Side-chain chemistry in a minibinder against CheW

The site considered here on CheW, a bacterial chemotaxis adaptor protein, poses a problem of mixed chemistry. Nonpolar valine, isoleucine and proline side chains lie among lysines, arginines and acidic residues, many on loops. A binder has to cover the greasy surface without stripping water from charged groups and leaving them unpartnered.

The target sequence is: MKTLADALKEFEVLSFEIDEQALAFDVDNIEMVIEKSDITPVPKSRHFVEGVINLRGRIIPVVNLAKILGISFDEQKMKSIIVARTKDVEVGFLVDRVLGVLRITENQLDLTNVSDKFGKKSKGLVKTDGRLIIYLDIDKIIEEITVKEGV

The starting design, a helical minibinder of 89 residues, is: MSVAEEIIEAVRKFLEKHFDSKHIVEILVGYAKSIVKNSKHVVKDILRYVDFLEALGNIFGIDFDEKDLEKLRKLVEEKRGELDEEAKN

Predicted starting complex, target first:
């Protein structure tokens, strides 16, 4: 019983889409999901920056996750913002839509396909019910975008 | 001018130096004003705001003058007692 239970550890991910590609973040970093609102642009910012929003008095930078990942997207389909937090900063990730929370086990992971498609931004693939979900490393993604460029 | 207003003015001057958009400057100044008005731990939260500005600059690709950030941190630390006293009122 203990050995089998240890082998079937469960964890939760937030599943979402960009241009028909299913992706996932660990739930632990997610503050909330909101509908895209008016984003105030920031002139001369990096190419993946959409701008800022005011979320209940907090100013949240919003970034285009598809541009960060280098995958195809349709701006008119991008209607959801996933608000995530690390220690000192909240970041809004613009995506098409959130599909929901999935409870998965380690036997649904396929880490052997995490070669160089997304580099360090991916932890692997999740296989569930005929779907293939790209399991992203949200901590690495936030780390890479918060590091001063050219240091 | 109160010490809180002195801090907000220093934040405004910093933001005006580094952002081209008056609209963005007013949004970020408004955020700082909200912290001063509503925080139970004003000094801690304003120092976090300065750290937030540094992180924001990195995300946006804006090369903030690090000496100016340190001036803001120094000013907040130098005014800690006055800020804590104003927060009680």
């Amino acid at each position: 019983m203990k050995t089998l239970a240890d082998a079937l550890k469960e964890f939760e991910v937030l599943s979402f889409e960009i241009d028909e590609q299913a992706l996932a973040f660990d739930v632990d970093n997610i503050e909330m999901v909101i509908e895209k609102s008016d984003i105030t642009p920031v002139p001369k910012s990096r190419h993946f920056v959409e701008g800022v929003i005011n979320l209940r008095g907090r100013i949240i930078p919003v970034v285009n996750l598809a541009k960060i990942l280098g995958i195809s997207f349709d701006e008119q389909k991008m209607k959801s913002i996933i608000v995530a937090r690390t220690k000192d900063v909240e970041v809004g990730f613009l995506v098409d839509r959130v599909l929901g929370v999935l409870r998965i086990t380690e036997n649904q992971l396929d880490l052997t396909n995490v070669s160089d498609k997304f580099g360090k931004k991916s932890k692997g693939l999740v296989k569930t019910d005929g779907r293939l979900i790209i399991y992203l490393d949200i901590d690495k993604i936030i780390e890479e975008i918060t590091v001063k460029e050219g240091v | 001018m109160s010490v809180a207003e002195e801090i907000i003015e220093a934040v405004r001057k910093f933001l005006e130096k580094h952002f081209d958009s008056k609209h963005i400057v007013e949004i970020l100044v408004g955020y700082a004003k909200s912290i001063v008005k509503n925080s139970k731990h004003v000094v801690k939260d304003i120092l976090r705001y300065v750290d937030f500005l540094e992180a924001l600059g990195n995300i946006f690709g804006i090369d903030f003058d690090e000496k100016d950030l340190e001036k803001l941190r120094k000013l907040v630390e130098e005014k800690r007692g006055e800020l804590d006293e104003e927060a009680k009122n």

All structures here are computed, and each change in binding reflects how a structure prediction model rates the interface, with nothing measured. Each mutant is made from and ranked against the parent sequence, meaning the best design so far. Mutations always refer to the binder. The first parent is the starting design, which the model cannot place on CheW with confidence.

Mutant 1. Ile59Tyr and Phe60Gln, neighbours in helix 3, are together predicted to impair binding. Both put polar groups where there was only hydrocarbon, which may cost nonpolar burial. Neither parent nor mutant docks reliably, however, so contacts cannot confirm this.

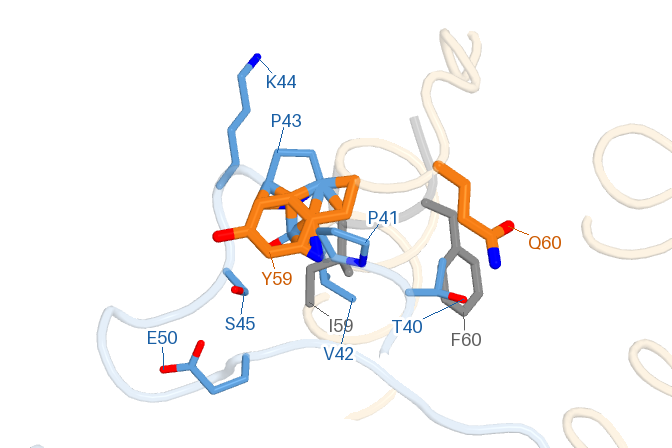
Ile59Tyr and Phe60Gln near CheW Thr40 to Ser45, with old side chains gray, new ones orange and target residues blue. Dashes in these pictures mark polar contacts in a single prediction; a bond that most other predictions lack is treated as absent in the text.

Mutant 2. With Ser21Asp in a loop and Tyr31Ile in helix 2, predicted affinity falls. One mutation adds a negative charge and the other removes an aromatic ring. The binder's position stays uncertain, and either could be responsible.

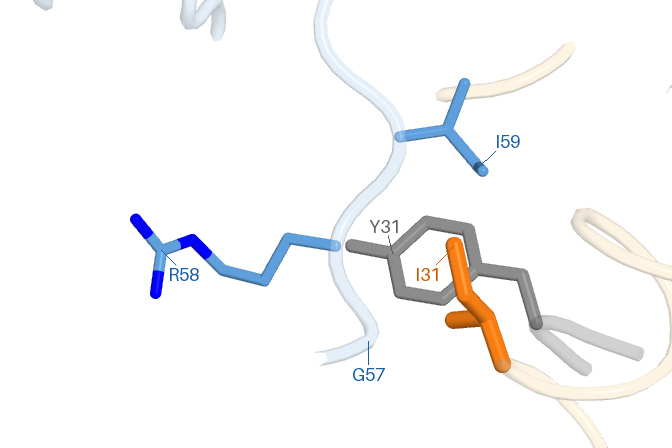
Tyr31Ile with CheW Gly57, Arg58 and Ile59.

Mutant 3. Pairing Tyr31Ile with Phe52Leu in helix 3 is predicted to be harmful. Two flat rings give way to smaller aliphatic groups, again without a dependable docking. Tyr31Ile is common to this loss and the previous one, which is suggestive but does not isolate it.

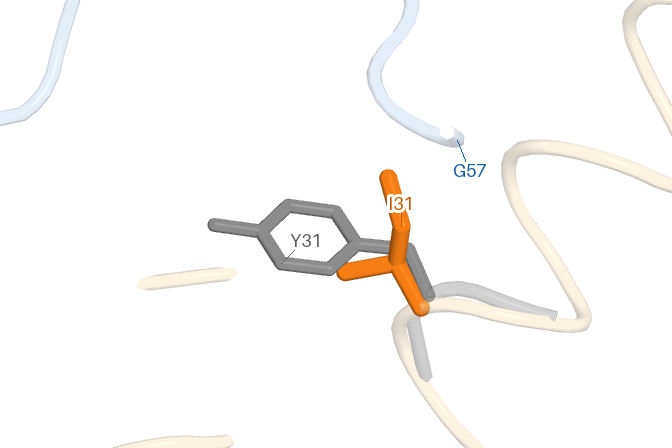
Tyr31Ile with CheW Gly57, the two binders superimposed.

Mutant 4. Tyr31Ala, combined with Asn58His in helix 3, is predicted to be harmless, ranking about level with the parent sequence, which is retained. The tyrosine ring may matter little in so poorly placed a binder, or the histidine may offset its removal.

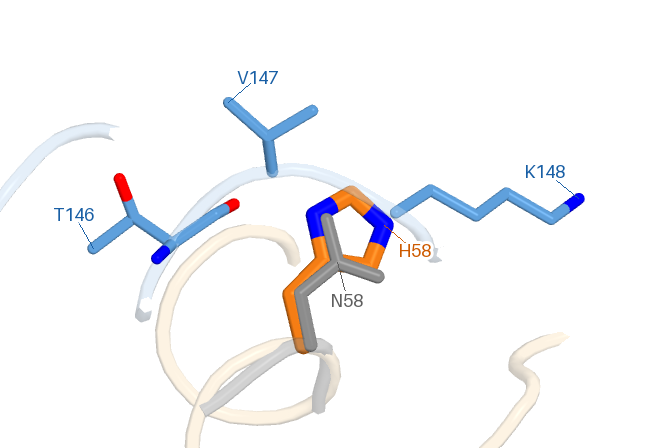
Asn58His with CheW Thr146, Val147 and Lys148.

Mutant 5. Tyr31Trp alone is predicted to diminish binding. Tryptophan keeps the aromatic character but is bulkier and lacks the hydroxyl. No trustworthy contacts show which difference matters, though a bigger ring is evidently not enough here.

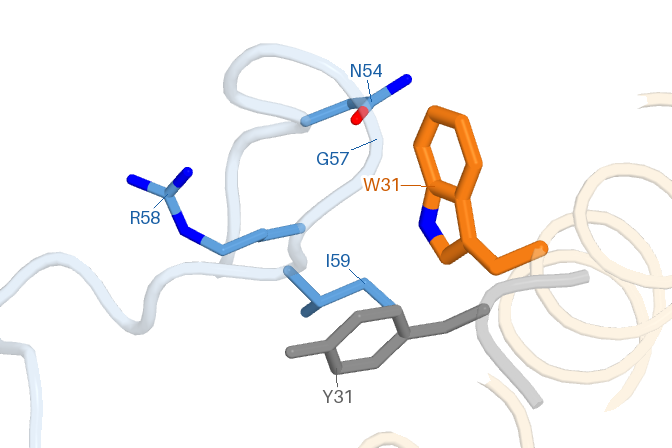
Tyr31Trp with CheW Asn54, Gly57, Arg58 and Ile59.

Mutant 6. When helix 2 carries Ile24Tyr, predicted affinity falls. A compact, branched hydrocarbon becomes a long ring with a polar tip. A poorer fit is plausible, but the modelled complex is too uncertain to show one.

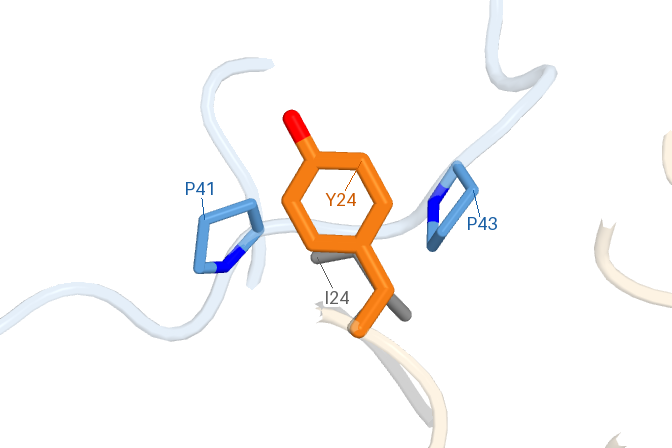
Ile24Tyr with CheW Pro41 and Pro43, the two binders superimposed.

Mutant 7. Asn58Ser is predicted to impair binding. Serine is polar too, but it is shorter and offers a hydroxyl in place of an amide. Reach or hydrogen-bond geometry may matter, an inference from chemistry alone because the docking remains unresolved.

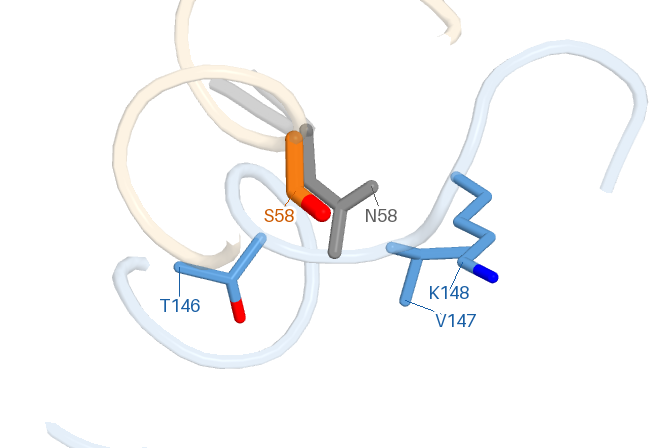
Asn58Ser with CheW Thr146, Val147 and Lys148.

Mutant 8. Phe60Gln, now by itself, is predicted to be harmful. This half of mutant 1 is therefore sufficient for a loss. Although the binder has no settled placement, the result suggests that a nonpolar ring suits this position better than a flexible amide.

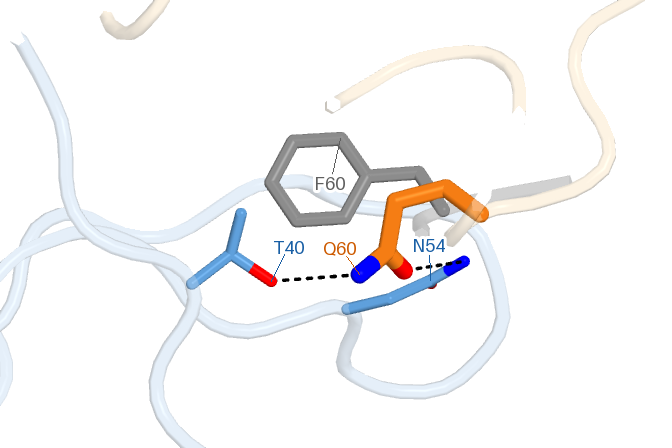
Phe60Gln with CheW Thr40 and Asn54, the two binders superimposed.

Mutant 9. Ile27Leu in helix 2 and Asn58Asp are jointly predicted to diminish binding. The first only moves a branch point, while the second exchanges a hydrogen-bond donor for a negative charge. Their effects cannot be separated, and there are no reliable contacts to consult.

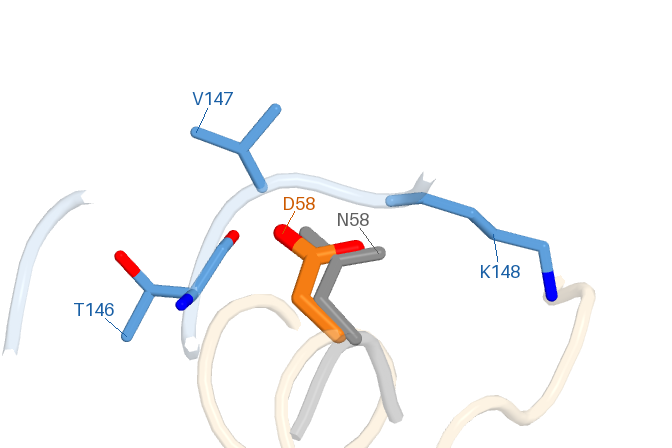
Asn58Asp with CheW Thr146, Val147 and Lys148.

Mutant 10. With Gly61Ala, in the loop after helix 3, predicted affinity falls. Glycine can adopt backbone angles that strain other residues, so even one added methyl group might disturb this turn. The uncertain complex leaves that idea untested.

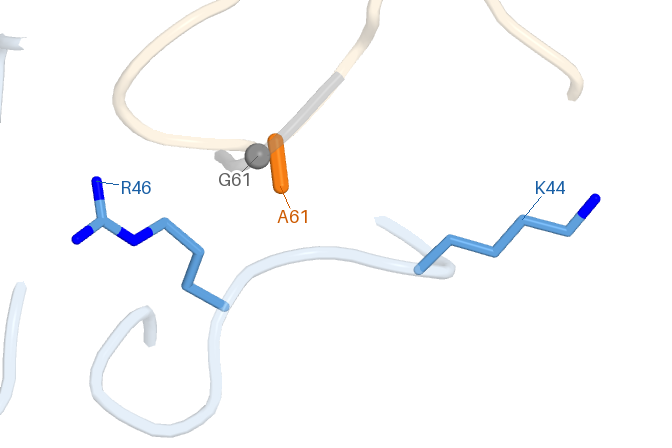
Gly61Ala with CheW Lys44 and Arg46.

Mutant 11. Phe52Tyr and Ile59Tyr together are predicted to impair binding. Each adds a hydroxyl to helix 3, and the second adds bulk as well. Burying an unpartnered hydroxyl is generally costly, though no credible docking shows whether that happens here.

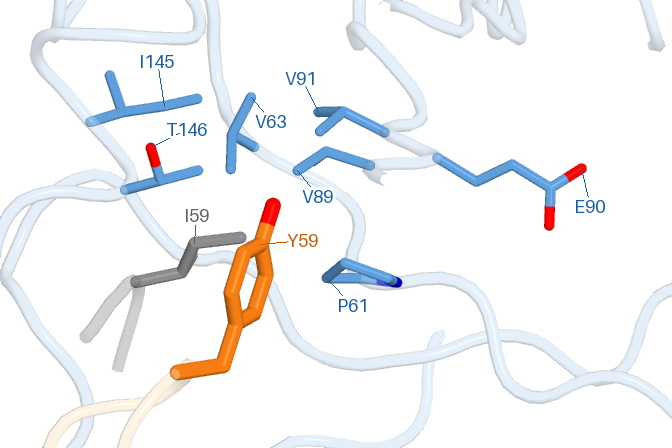
Ile59Tyr with CheW Pro61, Val63, Val89, Val91, Ile145 and Thr146.

Mutant 12. The loop mutation Phe19Trp, made with Phe60Tyr, is predicted to be harmful. Both side chains stay aromatic while growing and gaining a polar group. The model offers no firm interface to explain the loss, and the starting design remains the parent sequence.

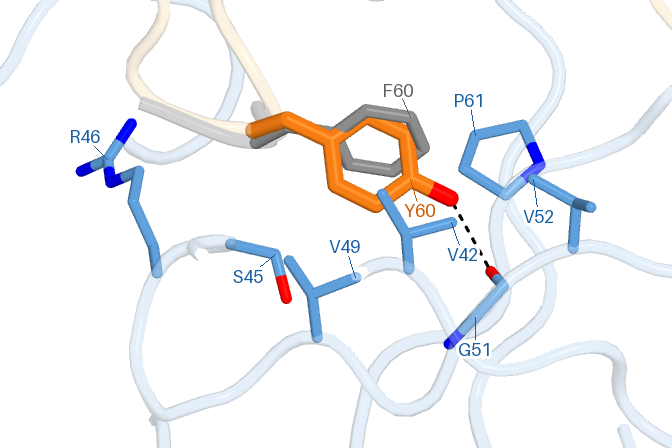
Phe60Tyr with CheW Val42, Arg46, Val49, Val52 and Pro61.

Mutant 13. Phe52Pro and Leu56Gly are predicted to diminish binding. Proline lacks the backbone hydrogen that a helix needs, and glycine favors disorder, so helix 3 may be destabilized as well as losing two nonpolar side chains. Its position on CheW is undetermined.

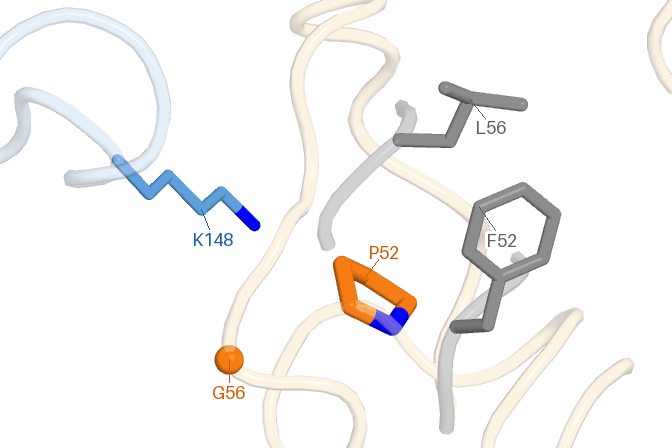
Phe52Pro and Leu56Gly with CheW Lys148, the two binders superimposed.

Mutant 14. Ser34Phe in helix 2 is predicted to improve binding, and this mutant becomes the parent sequence. The binder now docks confidently, with Phe34 resting on CheW Gly57. Glycine has no side chain and leaves its backbone exposed, so a broad ring can plausibly cover a surface that the small serine could not.

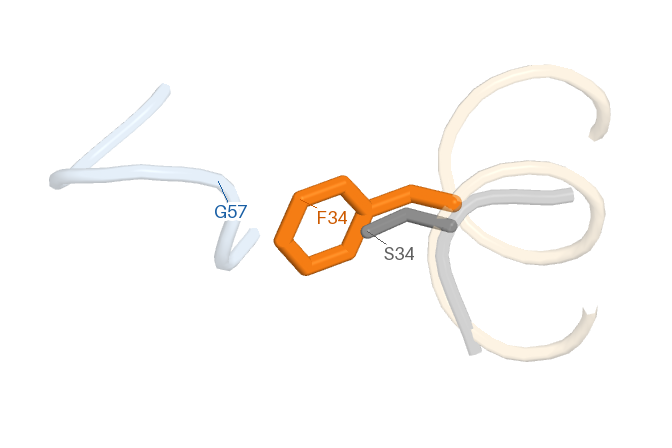
Ser34Phe with CheW Gly57.

Mutant 15. With Tyr31Leu and Phe34Met, predicted affinity falls steeply. In the parent sequence, Tyr31 lies against CheW Arg58 and Ile59, while Phe34 covers the adjacent Gly57 of the target. The mutant loses its defined placement altogether. Both replacements are hydrophobic, which suggests that this stretch needs a flat shape as well as a greasy one, although the loss cannot be assigned to either ring.

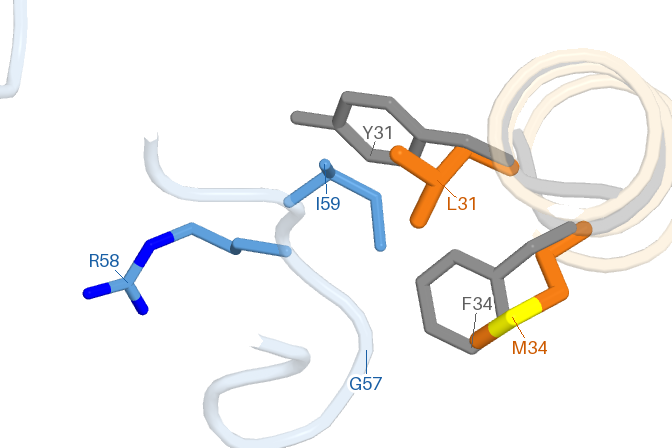
Tyr31Leu and Phe34Met with CheW Gly57, Arg58 and Ile59, the two binders superimposed.

Mutant 16. Val43Ser and Asn58Glu, both in helix 3, are predicted to impair binding severely. The parent's Asn58 makes a backbone hydrogen bond to CheW Arg46, bonds to the backbone of CheW Thr146, and nestles against target residues Thr146 to Lys148. The mutant no longer docks reliably, perhaps because the longer, charged glutamate cannot fit this arrangement. Binder Val43 has no consistent target contact, but serine there could weaken the binder's own fold.

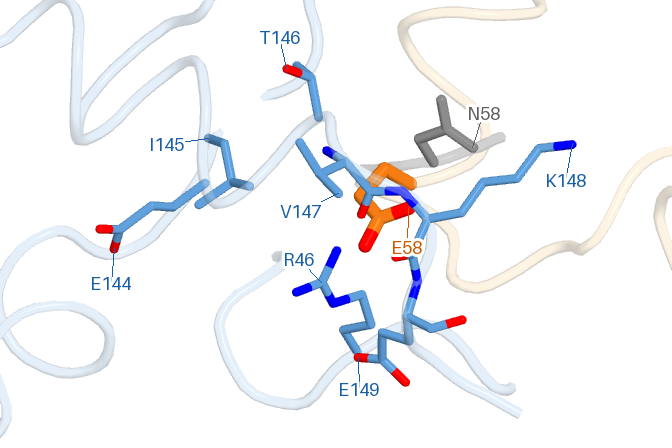
Asn58Glu with CheW Arg46 and Glu144 to Glu149, the two binders superimposed.

Mutant 17. Ile27Leu, together with the loop mutation Phe64Ile, is predicted to boost binding greatly, and both join Ser34Phe in the parent sequence. Leu27 meets CheW Thr40 and Ile59 just as isoleucine did, and Ile64 only grazes CheW Lys148, where phenylalanine had no persistent contact. These local changes hardly explain the gain. Elsewhere, binder Leu28, Phe34 and Phe52 gain contact with CheW Ile59, Arg56 and Pro61 respectively, while binder Asp20 loses its salt bridge to CheW Lys44. The helices may be seating more snugly, but neither mutation can take sole credit.

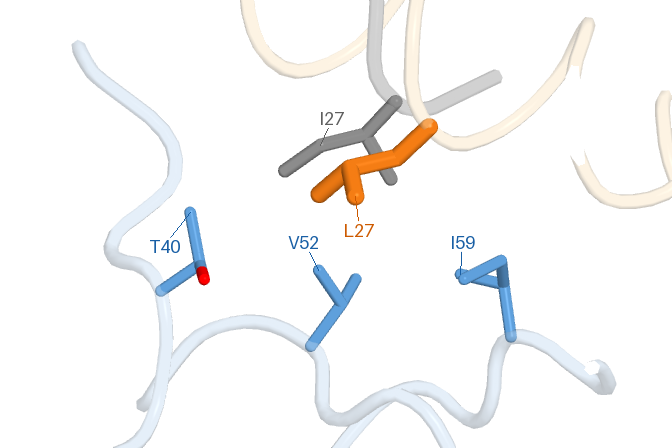
Ile27Leu with CheW Thr40, Val52 and Ile59.

Mutant 18. His23Lys in helix 2 and Asp51Asn in helix 3 are predicted to be helpful, and both are carried forward. Binder Asp51 held a negative charge close to CheW Asp88, whereas the neutral, similarly sized asparagine sits against that residue and hydrogen-bonds to it. Lys23 rests on CheW Thr40, which histidine only brushed, and binder Arg48 gains a hydrogen bond to the backbone of CheW Lys87. Relief of charge repulsion is a likely contributor, though the lysine's packing may also count.

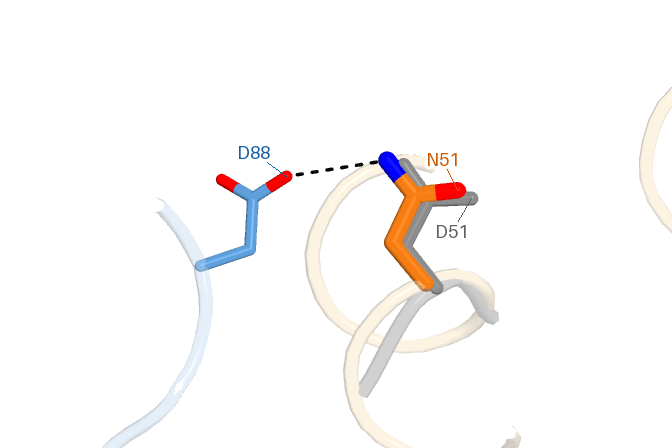
Asp51Asn with CheW Asp88.

Mutant 19. Tyr31Ile, made alone, is predicted to diminish binding sharply, and the parent sequence stands. Tyrosine lies across CheW Arg58 and Ile59, but with isoleucine the model can no longer place the binder securely. The short, branched side chain probably cannot span the same surface. Alanine was tolerated here in mutant 4, but alongside another mutation and in a binder with no defined interface to lose.

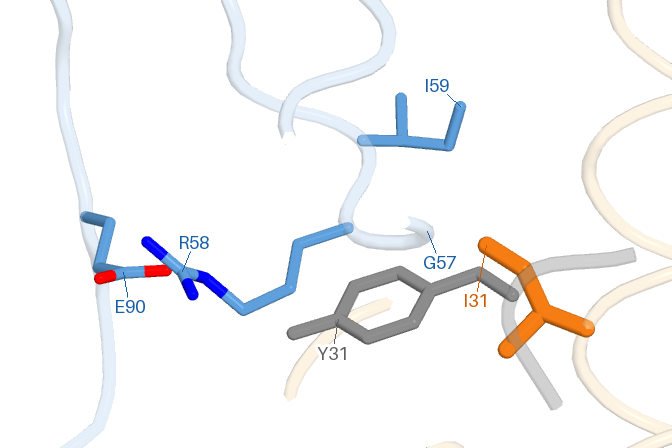
Tyr31Ile with CheW Gly57, Arg58, Ile59 and Glu90.

The best design overall is mutant 18, which carries His23Lys, Ile27Leu, Ser34Phe, Asp51Asn and Phe64Ile. Its interface is modelled with confidence, and its predicted binding is far better than that of the start.

Its sequence is: MSVAEEIIEAVRKFLEKHFDSKKIVELLVGYAKFIVKNSKHVVKDILRYVNFLEALGNIFGIDIDEKDLEKLRKLVEEKRGELDEEAKN

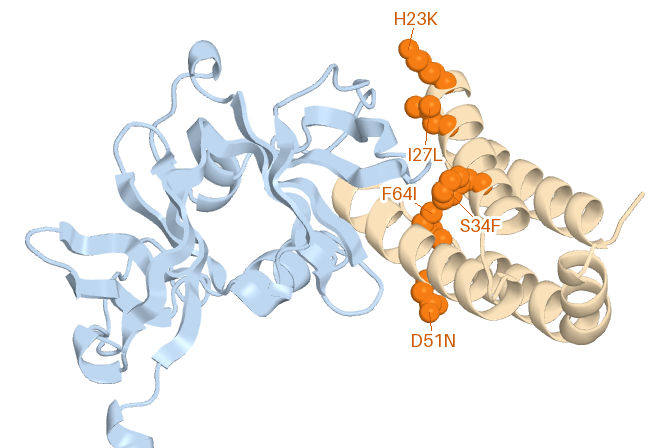
The final complex, with CheW pale blue, the binder pale orange and side chains that differ from the start as orange spheres.

The predictions favor a binder that presents two helices to CheW. On helix 2, they favor the rings of Tyr31 and Phe34 over the target stretch from Arg56 to Ile59. Aliphatic side chains continue this surface, with binder Ile24 on CheW Val42, and Leu27 and Leu28 on CheW Ile59. Helix 3 supplies more nonpolar packing: Phe52 and Leu56 meet CheW Pro61, the binder's Ile59 meets CheW Ile145 and Thr146, and Phe60 sits among CheW Val42, Val49 and Val52.

Around that core, the predictions favor matched polar groups. The neutral amides of binder Asn51 and Asn58 hydrogen-bond to CheW Asp88 and the Thr146 backbone. Binder Arg48 and Asp63 form salt bridges with CheW Asp88 and Lys148, although no mutant tests them. Single mutations argue against isoleucine or tryptophan at binder position 31, tyrosine at 24, serine at 58, glutamine at 60 and alanine at 61. Paired mutations argue, less directly, against acidic side chains at 51 and 58, extra hydroxyls on the nonpolar face of helix 3, and proline or glycine in place of its packing residues.